# Side-chain changes in a nanobody directed at a Tissierellia N-acetyltransferase

The surface considered here, on an N-acetyltransferase from a Tissierellia bacterium, is formed by two helices and a neighboring strand. Aliphatic side chains lie among charged and polar ones, and the strand offers backbone groups for hydrogen bonding. The binder is a 122-residue nanobody whose starting version cannot be placed reliably on the target. All structures and effects on binding described below are computed, and none has been tested by experiment.

Target sequence: MKIESGLDMFYIGETEEEPLAKVNYRIEYEKLYIDHVFVMPQLRGQGIAADLVEAVISYAKDKELQVVPICSYAKSYLNDRI

Starting nanobody: EVQLQASGGGLVQAGGSLRLSCAASGSIVEIEEVAWYRQSPGKERELVAKSTSGGIEYADSVKGRFTISNDAAKNTVDLQMNSLKPEDTAVYYCNAEVLLEDRWVPIGLDVWGQGTQVTVSS

Co-folded model of the target and the binder:
């Protein structure tokens, strides 16, 4: 599945208005906050949420931003990697 | 996985002292802020002490009796509690904002420890 870039998000789907999966972020000062991760129930269990968080991390690396996970999925994912 | 562990609790007579320790495990680049909270049965969790780059803050109820400090030899952040009162009876929790690095990306996490029970008898 192809991850697309939208306004303050990365998503999977035909449009950013009705995504099948997404990660919302916001940038304040020199930090990127991961606010919300959503995956349609029928798409869960395929690593899609992890792929979306990784896309945000890659974006944060390119912009030299610190990543701050806010939503529970992102917190757990990043803490488990260390 | 980053984890905090609070220890040092126990039973002590009023007027006594205890030293709590908060130890972090895992690959931590930096500890940016540390706080101690406590919770008594039937009450909301309250801030006891907080150490930031801007200074140290204490709850009014513990000023002059409790001291937060860094113990470099143990790699812990400690809470020295003197002149303990029955009102100090609670489960004490440590909390830290920590900085990690994952593939050269700095990651900021807000991490909580499991609590340690402090009981002060009359």
């Amino acid at each position: 599945m192809k991850i697309e870039s939208g306004l303050d998000m990365f998503y999977i789907g035909e449009t950013e208005e009705e995504p099948l999966a997404k990660v919302n972020y916001r940038i304040e000062y020199e930090k990127l906050y991961i606010d919300h991760v959503f995956v349609m129930p029928q798409l869960r269990g395929q690593g899609i949420a992890a792929d979306l968080v990784e896309a945000v991390i890659s974006y944060a690396k390119d912009k030299e931003l610190q990543v701050v996970p806010i939503c529970s999925y992102a917190k757990s994912y990043l803490n488990d990697r260390i | 996985e980053v984890q905090l562990q609070a220890s040092g609790g126990g039973l002590v007579q009023a007027g006594g002292s205890l030293r709590l320790s908060c130890a972090a495990s895992g690959s931590i680049v930096e500890i940016e802020e540390v706080a101690w909270y406590r919770q008594s049965p039937g009450k909301e969790r309250e801030l006891v002490a907080k150490s930031t780059s801007g200074g140290i803050e204490y709850a009014d109820s513990v000023k002059g009796r409790f001291t937060i400090s860094n113990d470099a030899a143990k790699n812990t952040v400690d809470l020295q509690m003197n002149s303990l009162k029955p009102e100090d009876t609670a489960v004490y929790y440590c909390n830290a904002e920590v900085l990690l690095e994952d593939r050269w990306v700095p990651i900021g996490l807000d991490v909580w420890g499991q609590g340690t029970q402090v009981t002060v008898s009359s």

Residues are numbered sequentially along each chain, without an antibody numbering scheme. Each mutant is compared with its parent, the best design up to that point.

## Proline 106 to tryptophan

Changing proline 106 to tryptophan in the binder's CDR3 loop is computed to be unfavorable. A large aromatic group replaces a ring that restrains the backbone, but neither version has a dependable pose, so contacts cannot explain the result. The starting design remains the parent.

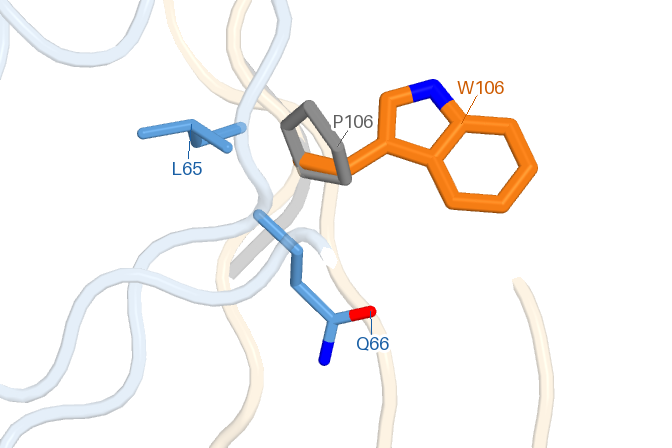
Proline 106 to tryptophan beside target Leu65 and Gln66, with the old side chain gray, the new one orange and target residues blue. Only one of the repeated predictions is pictured each time, with dashes for its possible hydrogen bonds; a bond that most other predictions lack is treated as absent in the text.

## Threonine 52 to serine and proline 106 to leucine

A mutant combining threonine 52 to serine in CDR2 with proline 106 to leucine ranks lower and is discarded. Its placement is again uncertain. Both replacements of Pro106 may give up useful rigidity, although the serine could also contribute here.

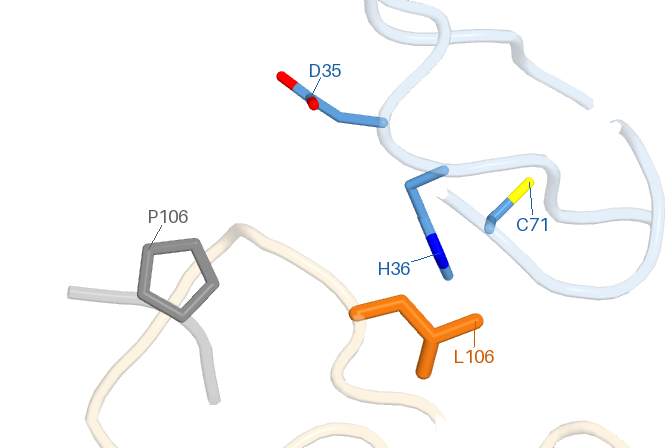
Proline 106 to leucine near target Asp35, His36 and Cys71, with the old binder laid onto the new pose.

## Leucine 99 to arginine

The CDR3 change of leucine 99 to arginine underperforms in silico. It exchanges a hydrophobic side chain for a long, positive one without settling the binder on the target, leaving no interface to interpret. Leu99 stays.

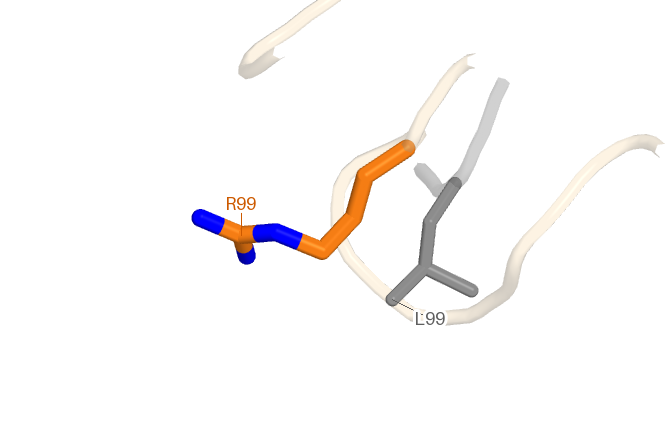
Leucine 99 to arginine, with the old binder laid onto the new pose and no target residue near enough to draw.

## Aspartate 102 to phenylalanine

With aspartate 102 changed to phenylalanine, the nanobody is expected to be a much stronger binder. A well-defined pose emerges, in which this CDR3 ring rests against target Ile57, Leu78, Arg81 and Ile82. The largely hydrophobic patch probably rewards burial of a ring, whereas a carboxylate would be costly to strip of water. This mutant becomes the parent.

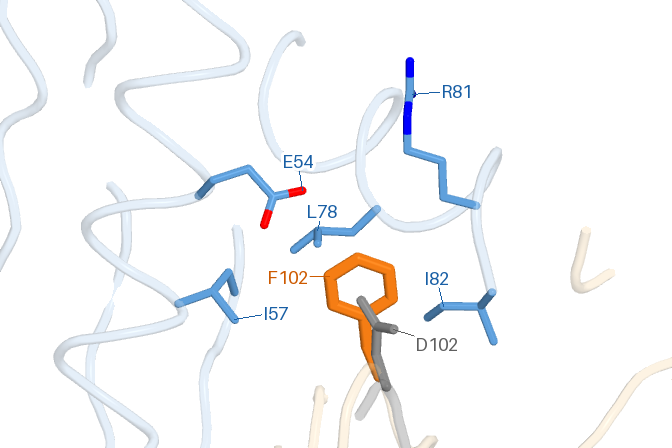
Aspartate 102 to phenylalanine among target Glu54, Ile57, Leu78, Arg81 and Ile82.

## Phenylalanine 102 to tyrosine and glycine 108 to leucine

Together, phenylalanine 102 to tyrosine and glycine 108 to leucine are computed to be favorable, and both are carried forward. Tyrosine keeps the ring's contacts and also touches target Glu54, with which it forms a hydrogen bond. Leu108, further along CDR3, retains the glycine's backbone hydrogen bond with target Val67 and adds contact with Gln66 and Val68.

Nearby, binder Leu109 shifts from target Pro69 toward Lys75, and binder Leu99 leaves target Gln66. This comparison alone cannot divide the credit between the changes.

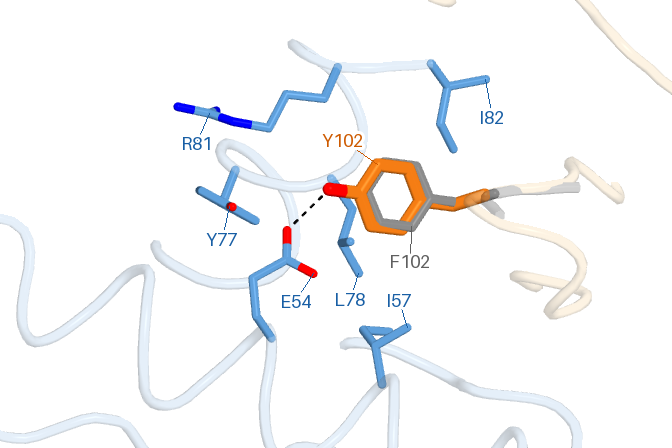
Phenylalanine 102 to tyrosine with target Glu54, Ile57, Tyr77, Leu78, Arg81 and Ile82.

## Tryptophan 104 to glutamate

Changing tryptophan 104 to glutamate leaves the ranking essentially unchanged. The CDR3 tryptophan only grazes target Lys61, while glutamate lies against it and forms a salt bridge. Such a pair, if exposed, may gain little over the hydration it displaces. The parent keeps Trp104.

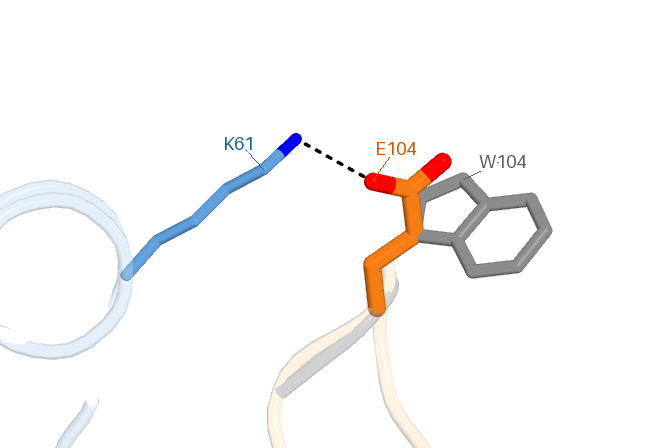
Tryptophan 104 to glutamate beside target Lys61.

## Isoleucine 107 to methionine and leucine 109 to asparagine

The pairing of isoleucine 107 to methionine with leucine 109 to asparagine is expected to reduce affinity sharply and is rejected. In the parent's CDR3, Ile107 sits against target Val67, Pro69 and Leu78, and Leu109 against Lys75 and Asn79. The mutant has no trustworthy pose. A more flexible side chain at 107, a polar one at 109, or both may undermine this nonpolar packing.

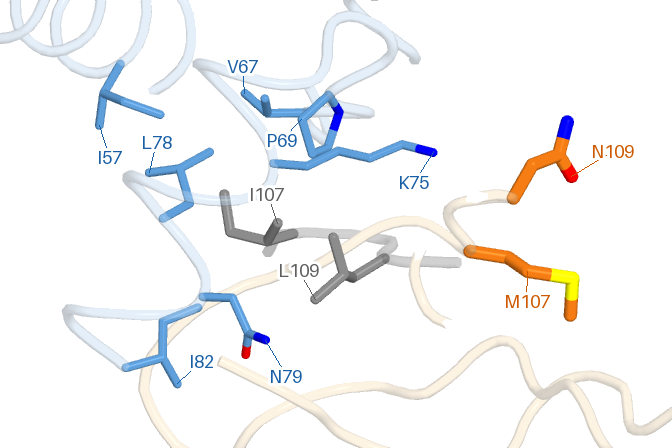
Isoleucine 107 to methionine and leucine 109 to asparagine, laid onto the earlier pose near target Val67, Pro69, Lys75, Leu78 and Asn79.

## Valine 105 to glutamate

The change of valine 105 to glutamate in CDR3 ranks lower, so valine is retained. Glutamate preserves the contacts with target Ile57, Lys61 and Val67 and extends to Ala60, while the backbone of binder Arg103 gains a hydrogen bond to Lys61. No salt bridge forms with that lysine, however. A longer, charged side chain seems to suit this mostly nonpolar spot less well than compact valine.

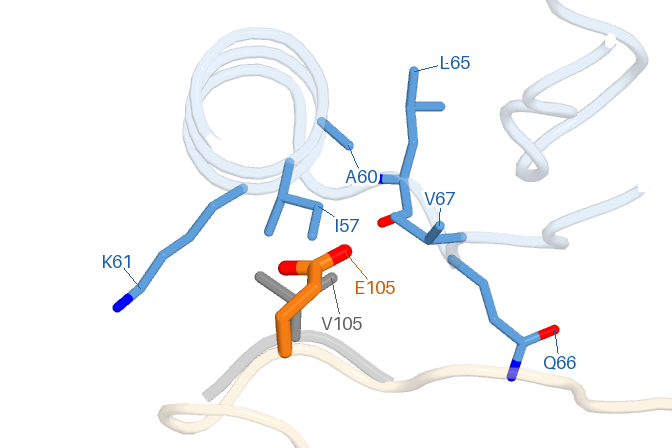
Valine 105 to glutamate near target Ile57, Ala60, Lys61 and Val67.

## Leucine 100 to alanine

The mutant carrying leucine 100 to alanine outperforms the parent in silico and replaces it. Both side chains at this CDR3 position touch target Ile82. Binder Leu109 moves back from target Lys75 to Pro69, and binder Tyr102 loses contact with Ile82. The smaller residue may let the loop settle more comfortably, though the contacts give no clear reason for the gain.

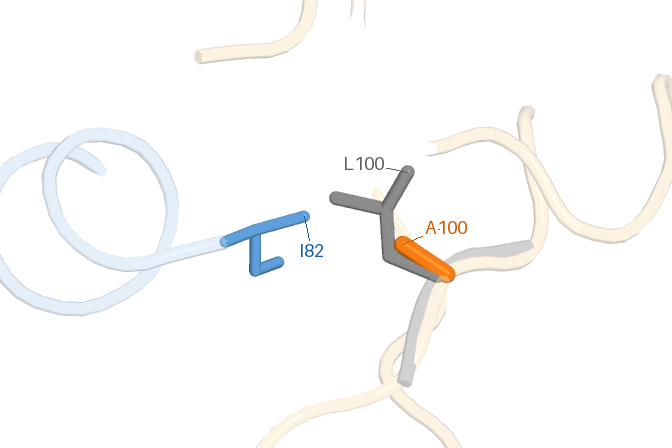
Leucine 100 to alanine beside target Ile82.

## Tyrosine 102 to glutamate

Changing tyrosine 102 to glutamate is computed to be strongly unfavorable. The parent's ring lies against target Glu54, Ile57, Leu78 and Arg81 and hydrogen bonds to Glu54, whereas the mutant can no longer be positioned with confidence. As with the original aspartate, an acid appears ill suited to a hydrophobic patch bordered by another carboxylate, even with Arg81 nearby. Tyr102 stays.

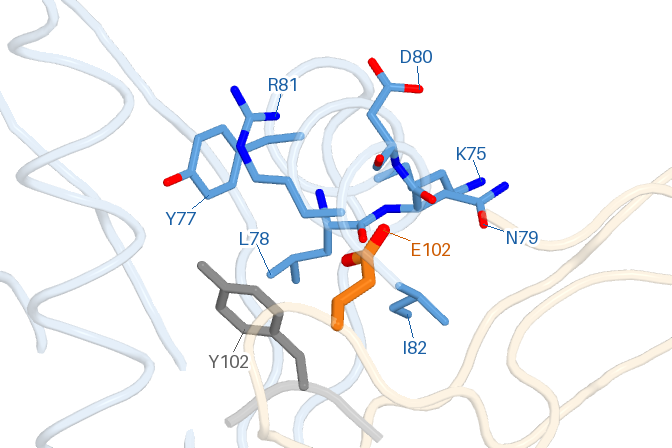
Tyrosine 102 to glutamate, laid onto the earlier pose, with target Tyr77, Leu78, Arg81 and Ile82 among the residues drawn.

## Leucine 108 to proline

With leucine 108 changed to proline, the design is expected to be a much weaker binder and is set aside. Proline still touches target Val68 but loses both the Gln66 contact and the backbone hydrogen bond with Val67. Because proline has no amide hydrogen to donate, disrupted pairing with the target strand is the likely cause. Binder Leu109 also leaves target Asn79, and a new contact between binder Arg103 and target Ile57 does not compensate.

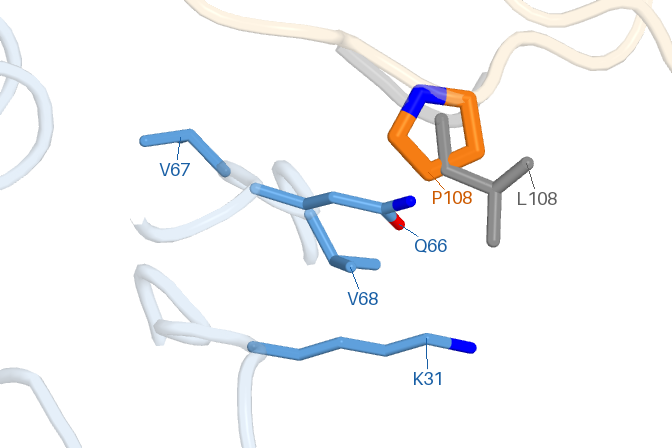
Leucine 108 to proline beside target Lys31, Gln66, Val67 and Val68.

## Aspartate 110 to methionine

The CDR3 change of aspartate 110 to methionine underperforms in silico and is not kept. Aspartate is in marginal contact with target Lys75, while methionine finds no consistent partner. The change may forfeit a weak electrostatic attraction and leave a hydrophobic group exposed.

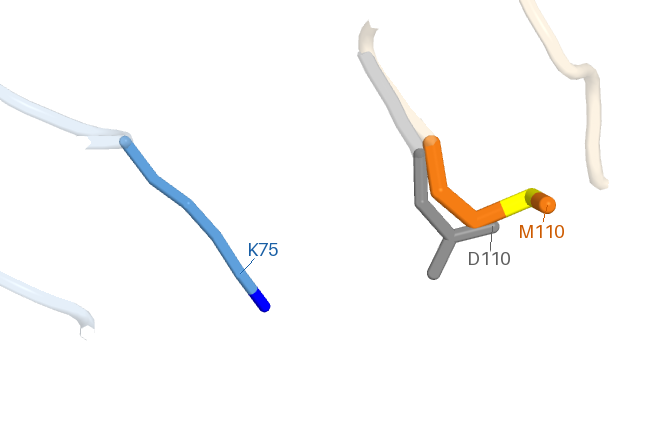
Aspartate 110 to methionine near target Lys75.

## Glutamate 101 to valine

Changing glutamate 101 to valine is computed to be roughly neutral. Either residue merely brushes target Ile82, which suggests that this CDR3 position is too peripheral for its charge to matter much. The parent is unchanged.

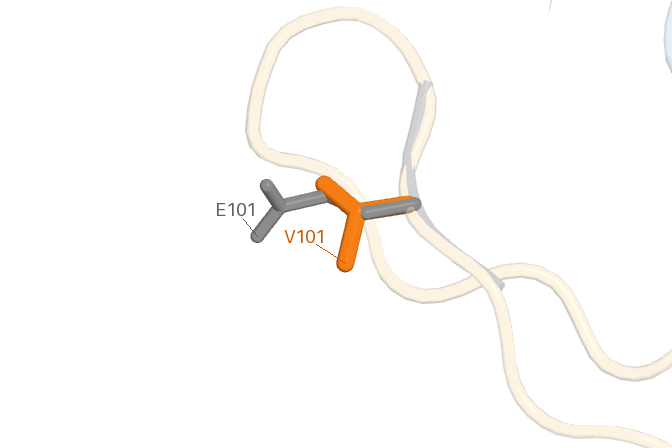
Glutamate 101 to valine, with no target residue close enough to be shown.

## Leucine 109 to tyrosine

The change of leucine 109 to tyrosine ranks far lower, and leucine is retained. Leucine rests against target Pro69 and Asn79, whereas tyrosine keeps Pro69, hydrogen bonds to Asn79 and reaches Ile82. At the same time, binder Ile107 loses its contact with Ile82 and binder Tyr102 regains one. The bulky ring may disturb its neighbors' packing at a cost greater than the hydrogen bond repays.

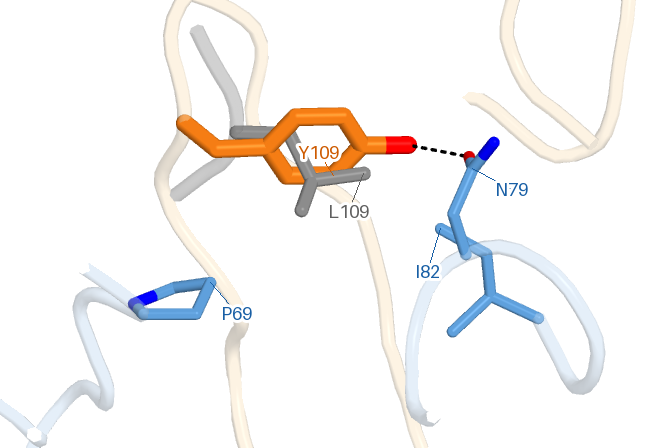
Leucine 109 to tyrosine with target Pro69, Asn79 and Ile82.

## Isoleucine 107 to valine

A mutant with isoleucine 107 changed to valine performs about as well as the parent in silico and does not replace it. The shorter side chain keeps target Pro69 and Ile82 but no longer reaches Val67 or Leu78. Binder Tyr102 picks up target Ile82, while binder Leu109 loses Pro69. A branched hydrophobic residue seems sufficient here, even with a smaller footprint.

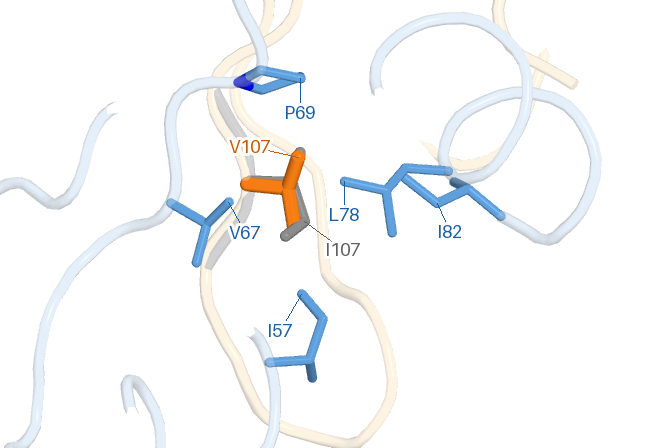
Isoleucine 107 to valine among target Ile57, Val67, Pro69, Leu78 and Ile82.

## Tyrosine 102 to leucine and aspartate 110 to glutamate

Combining tyrosine 102 to leucine with aspartate 110 to glutamate is expected to leave affinity about the same, and neither change is adopted. Leucine retains only the contact with target Arg81, giving up the hydrogen bond to Glu54, while the longer acid at 110 forms a salt bridge with target Lys75. A loss at one position may offset a gain at the other, or both effects may be small.

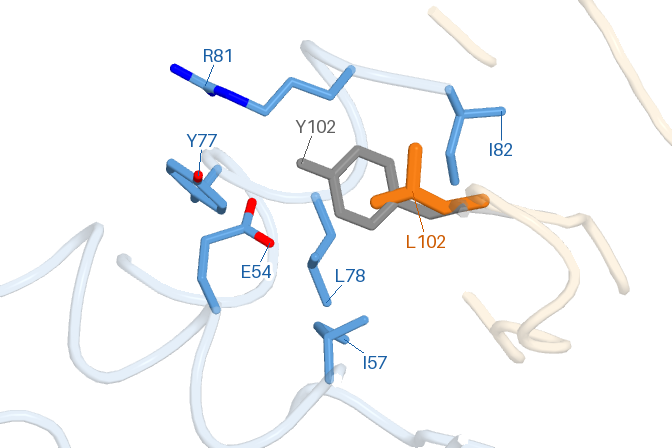
Tyrosine 102 to leucine with target Glu54, Ile57, Leu78 and Arg81 among the residues shown.

## Leucine 108 to glycine

Reverting leucine 108 to glycine ranks about level with the parent, which keeps its leucine. The contacts with target Gln66 and Val68 disappear, but the backbone hydrogen bond with Val67 survives. Set beside the proline mutant, this suggests that the backbone matters more than the side chain. It also points to Tyr102 as the likelier source of the earlier joint gain, although position 100 has since changed.

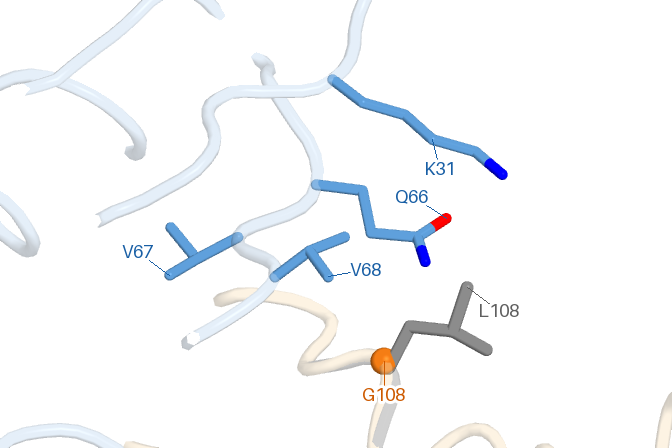
Leucine 108 to glycine beside target Lys31, Gln66, Val67 and Val68.

## Valine 105 to phenylalanine

Changing valine 105 to phenylalanine is expected to reduce affinity, so valine stays. Like glutamate, the ring adds target Ala60 to the contacts with Ile57, Lys61 and Val67. Target Ile82 meanwhile loses binder Ala100 and gains binder Tyr102. Since a charged and a hydrophobic replacement both fare worse, the site probably prefers valine's small, branched shape.

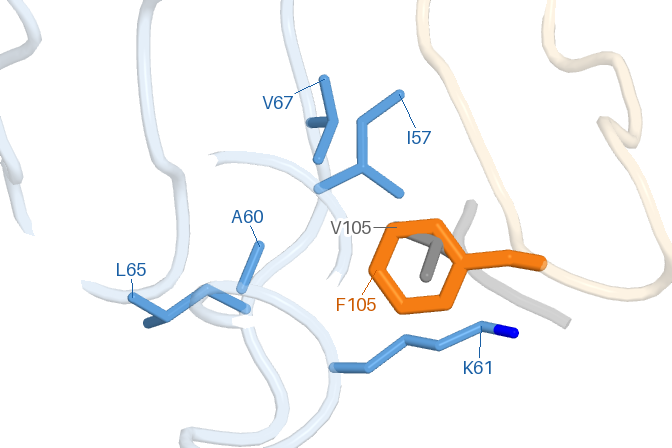
Valine 105 to phenylalanine near target Ile57, Ala60, Lys61 and Val67.

## The resulting design and what the target favors

The best design carries leucine 100 to alanine, aspartate 102 to tyrosine and glycine 108 to leucine. It ranks far above the start, and its interface is predicted with confidence.

Final nanobody: EVQLQASGGGLVQAGGSLRLSCAASGSIVEIEEVAWYRQSPGKERELVAKSTSGGIEYADSVKGRFTISNDAAKNTVDLQMNSLKPEDTAVYYCNAEVLAEYRWVPILLDVWGQGTQVTVSS

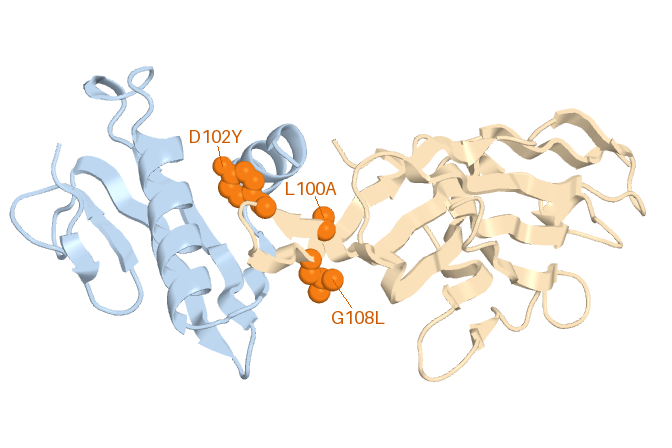
The final complex, with the target pale blue, the binder pale orange and the side chains that differ from the start as orange spheres.

CDR3 carries most of the modeled interface. Alongside the contacts already described, binder Arg103 forms a salt bridge with target Glu54, and binder Pro106 touches Gln66 and shares a backbone hydrogen bond with Val67. In the framework, binder Glu1 and Val2 meet target Asn79, with Glu1 close to the like charge of target Asp80.

The predictions favor, above all, an uncharged ring at binder position 102 against target Ile57, Leu78 and Arg81, probably best as a tyrosine that reaches Glu54. Leucine is tolerated there in combination with Glu110. They also favor a backbone at 108 that can pair with target Val67, flanked by compact nonpolar residues: valine at 105, proline at 106, isoleucine or valine at 107 and leucine at 109. Alanine is preferred to leucine at 100, and an acid seems suited to 110, near target Lys75, while 101 and 104 accept the replacements tried.

The features to avoid, by the same predictions, are an acid at 102, proline at 108, larger side chains at 105, tyrosine at 109, methionine at 110, and methionine at 107 together with asparagine at 109. On this surface, an added contact or polar bond does not by itself improve predicted binding, and the models favor preserving the close nonpolar fit and the backbone pairing.